# Designing an antibody Fv against an IrrE N-terminal-like domain

The target is an IrrE N-terminal-like domain-containing protein, possibly just one domain of it. The site spans several helices and their adjoining loops, and mixes hydrophobic and charged side chains.

Target sequence: MACSEKIFNLIKSVYNKVGSLDPIEIAKAYKYNIIYRPIGPTTLGTRIQSCRKTTIILDNNLQEAEQILVPLHEIKHCLMDKGVGTPFLRRYSTFVPISKREAEANEFAMNCLACLYSYDLENLTKYQICDYFNLDYYWSNFI

Starting Fv: VH: EVQLVESGGGLIQPGGSLRLSCAASGLSRFKPSMSWVRQAPGKGLEWVSVLGASGSTYYAGSVKGRFTISRDNSKNTLYLQMNSLRAEDTAVYYCARNGFFGDFDVWGQGTTVTVSS VL: DIQMTQSPSSLSASVGDRVTITCRASQSISDYLNWYQQKPGKAPKLLIYAADTLQSGVPSRFSGSGSGTDFTLTISSLQPEDFATYYCQQGVSGRDLTFGPGTKVDIK

Backbone model:
């Protein structure tokens, strides 16, 4: 696992509580609602906290790996970034800088995905891992 | 709750073959990586093989070329096909679910394989 | 291949004692060090994973520490049910998931 100590410890804590890194199981354990709405193609996901409820909103048309990554990205924000503004996860642009908190959310998401497939990815470079998931090489920066 | 139950152990002569089974229940939508771990009488634990979530396989050097790990997803059953058995393969064989930190977080009760002439 | 050693190979201690078991890897394994308890005739049970994280359902008297090559399992107040053999195990690569040789803990 090639991530910061902060994110490594978050992954351990979540796994210990939930017994899984599947975003559906994590959301169930933390009582987060997941709903799907046509918010794309530029916006991939977001979250709303209202009336003591947390709802994660995902685009209808996420590609297969994004269906795992995007909710994990939002889950990191739900766990660690409460009270910070609600930025949308947008379809990445190769040259737009992102905040530290957004980079951390991507780092959490990508490393959780790698854990779910760990022995299948063992011999792959970070670029080959992106190829394995049909992901833009932007994601190689977070693994 | 995930439960693992091994079967198929027994007494076999050197050079023989045997297939172990591990029935799994309580698995989630992500099929986990699964391993076989063995323990010779009076000895420590030895990892034998792992099957990755999407089918990658790895083997300990002592069994490579002789043992084959596989899974039947329709039956939620992990297998270990053991060929060309040797006396040193005598052990209790455990099925185990792999965690995400290189660990074995769920274990079966074990099945005993005895290789003796 | 990564070689794992444990110290001591056996020990005897009284109920209530603090027990410390060490594990050493022949090369850095980062935090990929796990600890197991095994009682006679039973399957091993995971106690600690990722060096320091207590598995769900394991009593809080068990703790783990270390990183790199040197790791420690501590039982803060030994109980009669802690009579067992303890194994460390490194999990860096699916090609080599090596266990230590074990430490037998006997209750006086």
């Amino acid at each position: 696992m090639a991530c910061s100590e902060k994110i490594f410890n978050l992954i351990k804590s979540v796994y210990n509580k939930v017994g899984s890194l599947d975003p559906i199981e994590i959301a169930k354990a933390y009582k987060y609602n997941i709903i799907y709405r046509p918010i794309g193609p530029t916006t991939l996901g977001t979250r709303i906290q209202s009336c003591r409820k947390t709802t994660i909103i995902l685009d209808n048309n996420l590609q297969e790996a994004e269906q795992i990554l995007v909710p994990l990205h939002e889950i990191k924000h739900c766990l660690m970034d409460k009270g910070v503004g609600t930025p949308f996860l947008r379809r990445y642009s190769t040259f737009v800088p992102i905040s530290k908190r957004e980079a951390e959310a991507n780092e959490f998401a990508m490393n959780c995905l790698a854990c779910l497939y760990s022995y299948d990815l063992e011999n792959l470079t970070k670029y080959q891992i992106c190829d394995y998931f049909n992901l833009d090489y932007y994601w190689s920066n977070f693994i | 709750e995930v439960q693992l139950v091994e079967s198929g152990g027994g007494l076999i002569q050197p050079g023989g073959s045997l297939r172990l089974s591990c029935a799994a229940s309580g698995l989630s939508r992500f099929k986990p990586s699964m391993s076989w771990v063995r323990q010779a009488p009076g000895k420590g634990l030895e990892w034998v093989s792992v099957l990755g979530a999407s089918g990658s396989t790895y083997y300990a050097g002592s069994v490579k070329g002789r043992f084959t790990i596989s899974r039947d997803n329709s039956k939620n059953t992990l297998y270990l096909q053991m060929n060309s058995l040797r006396a040193e393969d005598t052990a209790v064989y455990y099925c185990a679910r792999n965690g995400f930190f290189g660990d074995f977080d769920v274990w079966g009760q074990g099945t005993t394989v005895t290789v003796s002439s | 291949d990564i070689q794992m050693t444990q110290s001591p190979s056996s020990l005897s201690a009284s109920v209530g004692d603090r027990v410390t078991i060490t594990c050493r890897a022949s090369q850095s394994i980062s935090d990929y060090l796990n600890w197991y308890q095994q009682k006679p005739g039973k399957a091993p049970k995971l106690l600690i994973y990722a060096a320091d994280t207590l598995q769900s359902g394991v009593p809080s008297r068990f703790s783990g520490s270390g990183s790199g090559t040197d790791f420690t399992l501590t039982i803060s107040s030994l109980q009669p049910e802690d009579f067992a053999t303890y194994y460390c195990q490194q999990g860096v690569s699916g090609r080599d998931l090596t266990f230590g040789p074990g430490t037998k803990v006997d209750i006086k």

All structures and binding changes here are computed predictions, not measurements. Binder residues carry H: (heavy chain) or L: (light chain), while target residues have no prefix. Numbering is sequential along each chain and follows no antibody scheme. The parent sequence is the best design so far, and each step starts from it.

## The acidic edges and the hydrophobic patches

Step 1 combines H:R29S, H:A53S and L:G94P. H:R29 forms a salt bridge with D22 and lies against I24, while the backbones of H:A53 and L:G94 hydrogen-bond to D120 and E122, respectively. This form is predicted to perform far worse than the parent sequence and is dropped. H:S53 adds a hydrogen bond to the L116 backbone, but H:S29 only grazes D22. L:P94 rests on Y119 and E122 without the hydrogen bond, as proline has no backbone NH. Either loss could contribute.

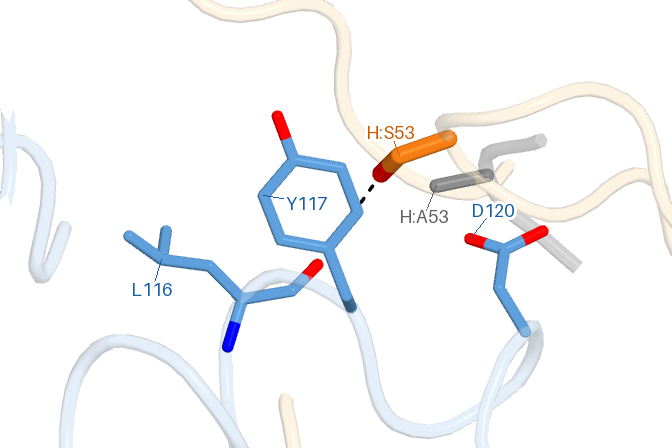
H:A53S beside L116, Y117 and D120, with the old side chain gray, the new one orange and target residues blue. Here and below, any dashes link polar atoms that lie close in one sampled model; the text goes by what most predictions agree on, which may be fewer bonds.

Step 2 pairs H:F101Y with L:G94P. H:F101 sits against M1, F8, K12 and Y15, and L:G94 bonds to E122. With both mutations, the binder is expected to hold the target far more loosely, so neither is kept. No reliable pose emerges, leaving the cause unresolved.

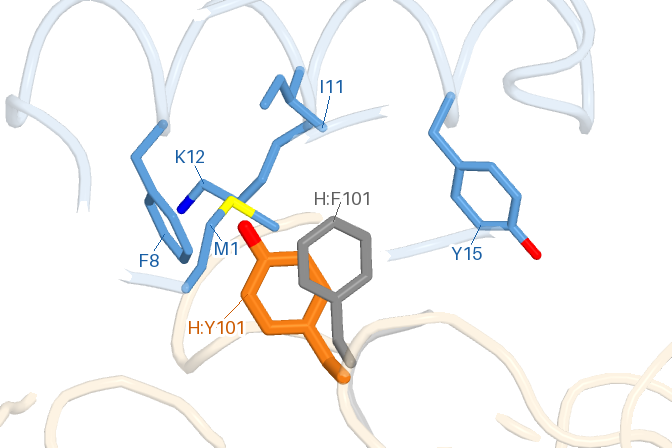
H:F101Y, laid onto the earlier design's pose, with M1, F8, I11, K12 and Y15.

Step 3 tries H:F30Y, L:S56Y and L:L97G. H:F30 nestles among D22, I68, L116 and Y117, whereas L:S56 just brushes N16 and L:L97 brushes Y119. Predicted affinity falls sharply, and the parent sequence stays. The complex cannot be placed with confidence. A hydroxyl may fit poorly in the largely hydrophobic surroundings of H:F30, though that mutation is not tested alone.

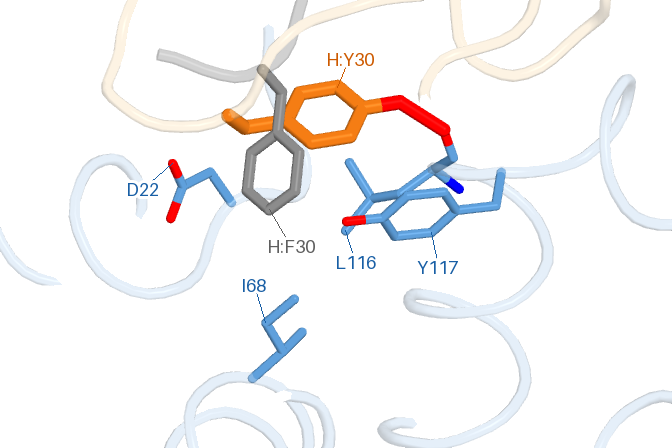
H:F30Y with D22, I68, L116 and Y117.

## Around Y119 and E122

Step 4 makes L:S93N and L:G94P, replacing neighbors that both hydrogen-bond to E122. The variant is a weaker predicted binder than the parent sequence and is set aside. L:N93 finds no stable contact, and L:P94 only leans on Y119 and E122. Giving up both bonds to the carboxylate plausibly costs more than that packing returns.

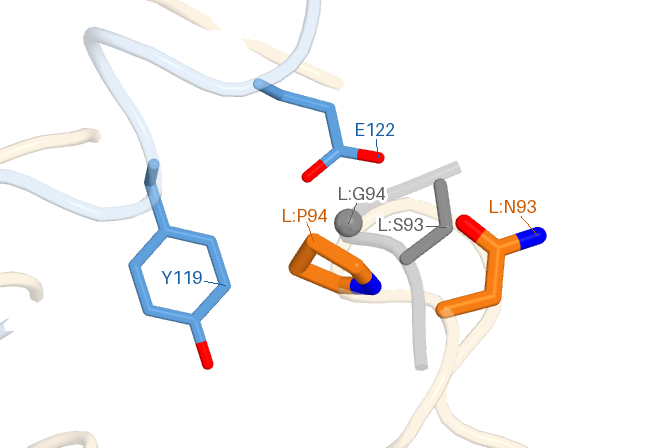
L:G94P and L:S93N near Y119 and E122.

Step 5 joins H:F101Y to H:G102R. H:F101 covers the patch around F8, and H:G102 hardly reaches Y119. In the model this form performs on a par with the parent sequence, which is retained. H:R102 bonds to the S118 backbone, lies along Y119 and forms a salt bridge with E122, while H:Y101 is left skimming K12. A gain at one position may offset a loss at the other.

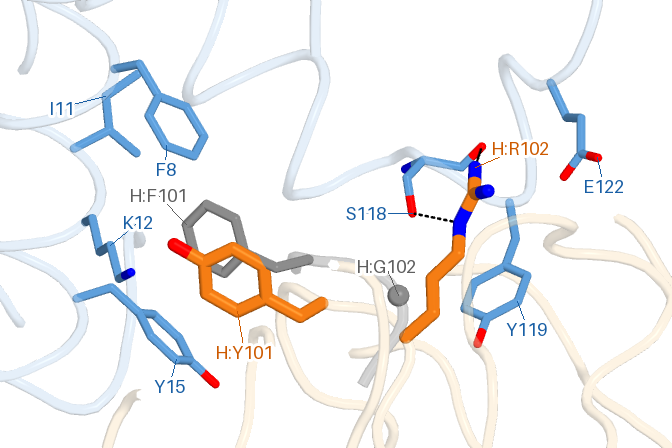
H:F101Y and H:G102R with F8, I11, K12, Y15, S118, Y119 and E122.

Step 6 brings together H:A53S, H:G102R and L:Q55L. H:A53 has its backbone bond to D120, while H:G102 and L:Q55 sit at the fringes of Y119 and N16. The binder is now predicted to bind more tightly, and this becomes the parent sequence. H:S53 keeps the D120 bond, adds one to the L116 backbone and meets Y117. H:R102 bonds to both the backbone and side chain of S118, covers Y119 and pairs with E122. L:L55 remains peripheral. The heavy-chain mutations probably help by reaching polar groups their smaller predecessors could not, although neither is isolated.

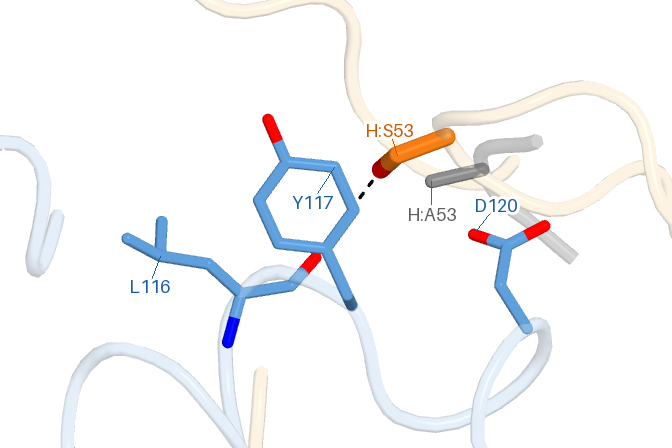
H:A53S with L116, Y117 and D120.

Step 7 introduces H:Y58W and H:R102K. H:Y58 bonds to the Y119 backbone and touches Y119 and E122, and H:R102 spans S118, Y119 and E122. Computed affinity falls, and both mutations are discarded. H:W58 keeps the bond but no longer packs against Y119. H:K102 keeps the salt bridge but loses the S118 bonds, suggesting that arginine's broad guanidinium group supplies more than charge.

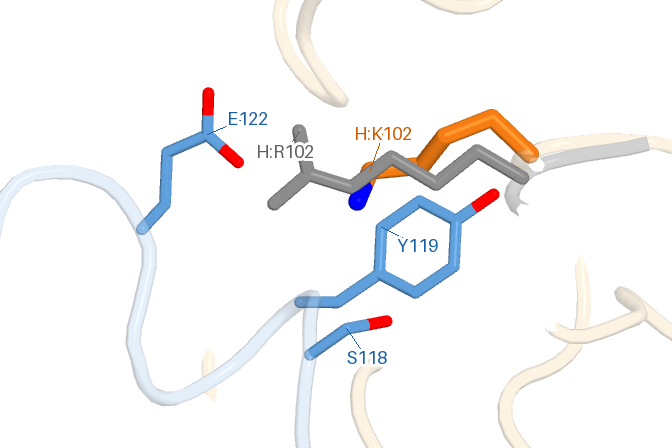
H:R102K with S118, Y119 and E122.

Step 8 tests H:N98M, L:L55K and L:G94I. H:N98 packs against and hydrogen-bonds to Y119, L:L55 grazes N16, and L:G94 bonds to E122. The variant is modelled as a much weaker binder and is not carried forward. It has no dependable pose. Methionine cannot replace asparagine's hydrogen bonding, and branched isoleucine may strain a glycine turn, but these remain guesses.

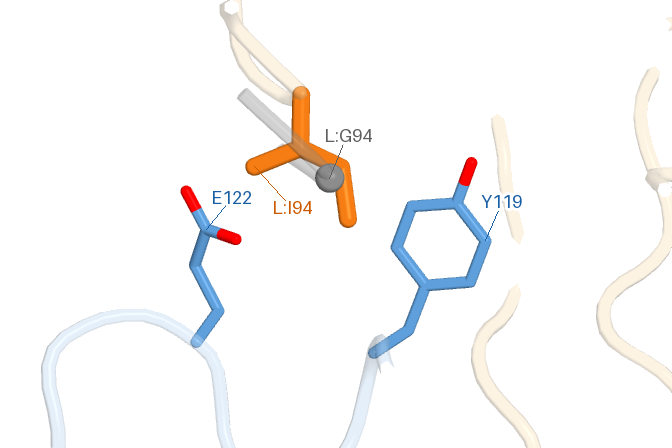
L:G94I near Y119 and E122.

## CDR-H1 and CDR-H2

Step 9 enlarges side chains with H:F30W and H:S33Y. H:F30 contacts D22, L116 and Y117, and H:S33 lies against Y119. This form is predicted to perform far worse, leaving the parent sequence unchanged. No convincing complex forms, perhaps because these already occupied spaces cannot take the added bulk.

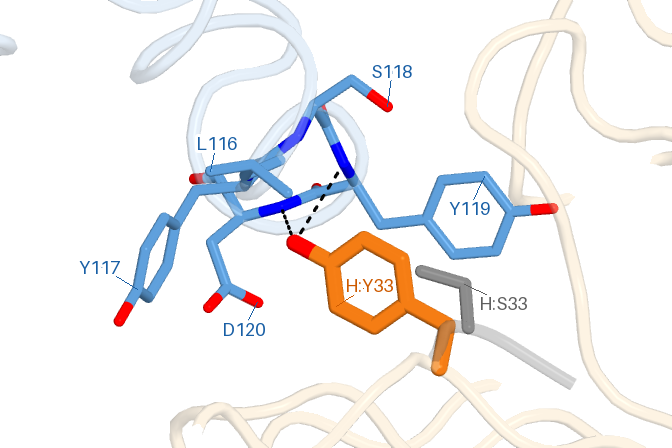
H:S33Y with L116, Y117, S118, Y119 and D120.

Step 10 shrinks side chains with H:R29S and H:S54A. H:R29 pairs with D22 and touches I24. H:S54 contacts Y117, bonds to D120 through its backbone and also bonds to Y132. Binding is expected to tighten, and the variant becomes the parent sequence. H:A54 gives up the Y132 bond but keeps the rest. H:S29 hydrogen-bonds to D22, H:S28 and the H:F30 backbone also engage D22, and H:F30 reaches I68. The loop may settle closer without the long arginine. That seems to depend on context, since H:S29 scarcely meets D22 in step 1.

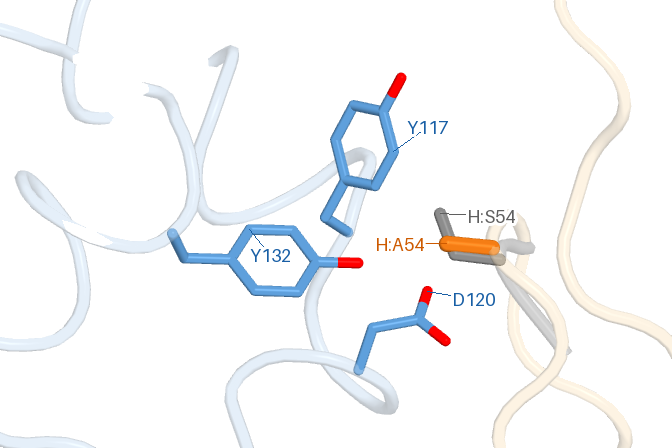
H:S54A with Y117, D120 and Y132.

## CDR-H3 and CDR-L3

Step 11 applies H:F100K, H:R102W and L:R95K. H:F100 now fills a pocket formed by M1, F8, I11, K12, Y15, L21 and C115. H:R102 holds S118, Y119 and E122, and L:R95 rests on E122. Predicted affinity drops steeply, and none is adopted. There is no trustworthy pose to inspect, but putting a charge in a hydrophobic pocket and removing a salt bridge are both likely to be costly.

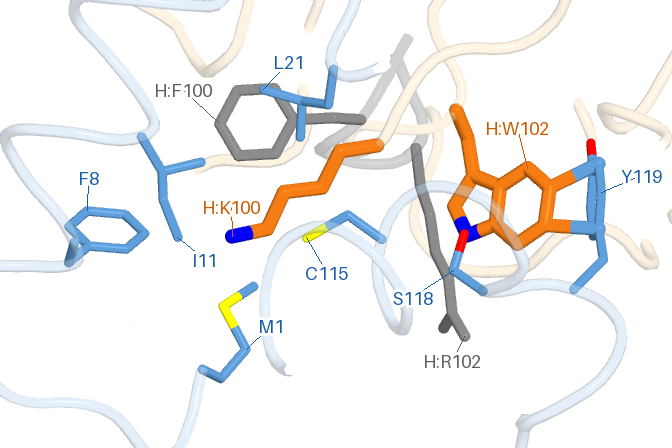
H:F100K and H:R102W with M1, F8, I11, L21, C115, S118 and Y119.

Step 12 couples H:D103N with L:G94P. H:D103 makes glancing contact with Y15, and L:G94 has its backbone bond to E122. Predicted binding is about the same, so the parent sequence stands. H:N103 and the H:F100 backbone gain hydrogen bonds to Y15, while L:P94 again trades its bond for packing and CDR-H1 loses bonds to D22. These shifts may roughly cancel.

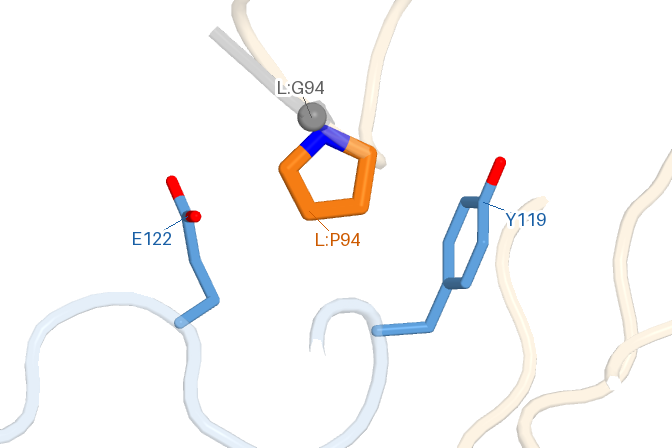
L:G94P with Y119 and E122.

Step 13 combines H:S33A and L:G94P, where the serine touches Y119 and the glycine bonds to E122. This form is computed to perform worse and is dropped. H:A33 still touches Y119, and L:P94 packs as before. H:R97 loses its bond to the G19 backbone, and H:F100 shifts from M1 toward S20 and L116. The contacts do not single out a cause.

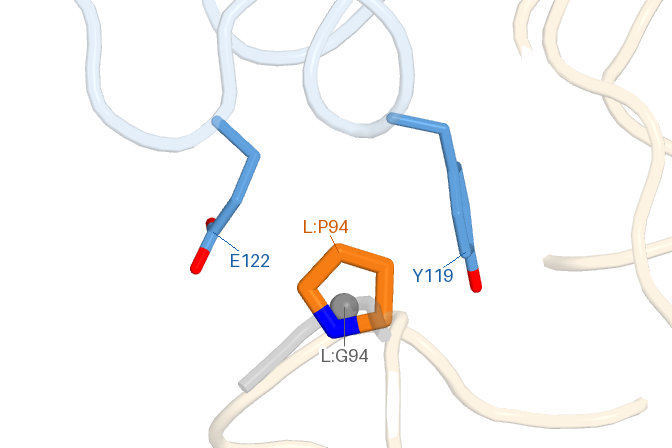
L:G94P beside Y119 and E122.

Step 14 makes H:R97Q and L:G94R. H:R97 bonds to the G19 backbone, and L:G94 to E122. The binder is predicted to bind more loosely, and the parent sequence is kept. L:R94 preserves the backbone bond, packs against Y119 and adds a salt bridge to E122. However, H:Q97 has no lasting contact, and H:F100 slips away from M1 and I11. Those losses may outweigh another charge pair with a glutamate that H:R102 already serves.

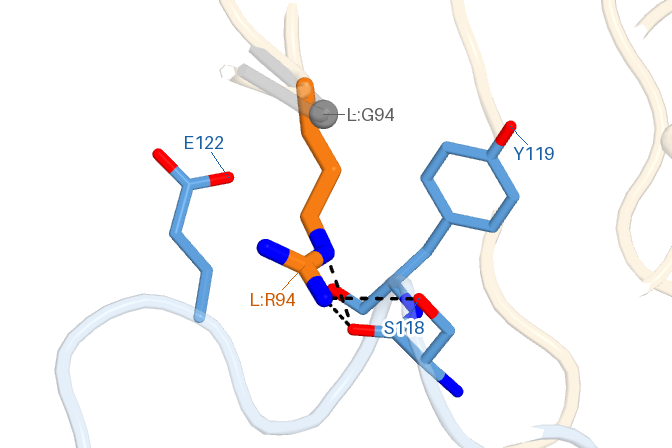
L:G94R with S118, Y119 and E122.

## The complete interface

The best design comes from step 10 and carries H:R29S, H:A53S, H:S54A, H:G102R and L:Q55L. It is predicted to bind far better than the starting Fv, with a confidently modelled interface.

Final Fv: VH: EVQLVESGGGLIQPGGSLRLSCAASGLSSFKPSMSWVRQAPGKGLEWVSVLGSAGSTYYAGSVKGRFTISRDNSKNTLYLQMNSLRAEDTAVYYCARNGFFRDFDVWGQGTTVTVSS VL: DIQMTQSPSSLSASVGDRVTITCRASQSISDYLNWYQQKPGKAPKLLIYAADTLLSGVPSRFSGSGSGTDFTLTISSLQPEDFATYYCQQGVSGRDLTFGPGTKVDIK

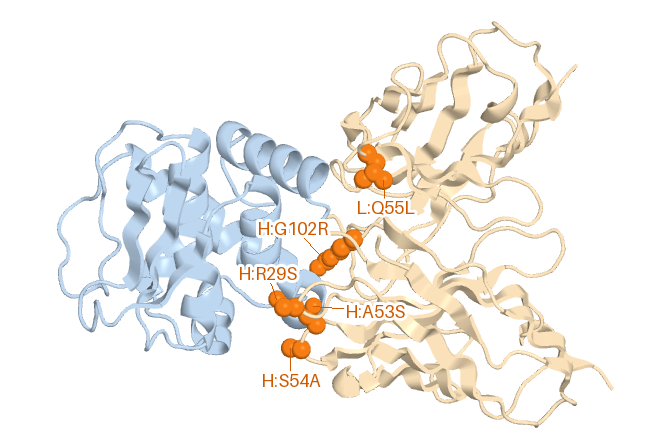
The final complex, target pale blue and binder pale orange, with side chains that differ from the start as orange spheres.

## What the target asks of a binder

The predictions favor phenylalanine at H:30, against I68, L116 and Y117, and at H:100, in the pocket lined by F8, I11, Y15 and L21. H:F101 adds contact with F8. Y119 is the central landmark, surrounded by H:S33, H:V50, H:Y58, H:N98 and H:R102. Arginine suits H:102 because it can bond to S118 while pairing with E122.

Small residues are favored along the acidic edges: serine at H:29 beside D22, and serine and alanine at H:53 and H:54, whose backbones hold D120. It also appears worth keeping H:R97 for the G19 backbone and glycine at L:94, where no variant with a replacement improves the prediction.

The predictions argue against extra bulk at H:30 and H:33, charge in the H:F100 pocket, and trading hydrogen bonds for packing alone. Because every step changes several residues, these preferences are inferences from combinations.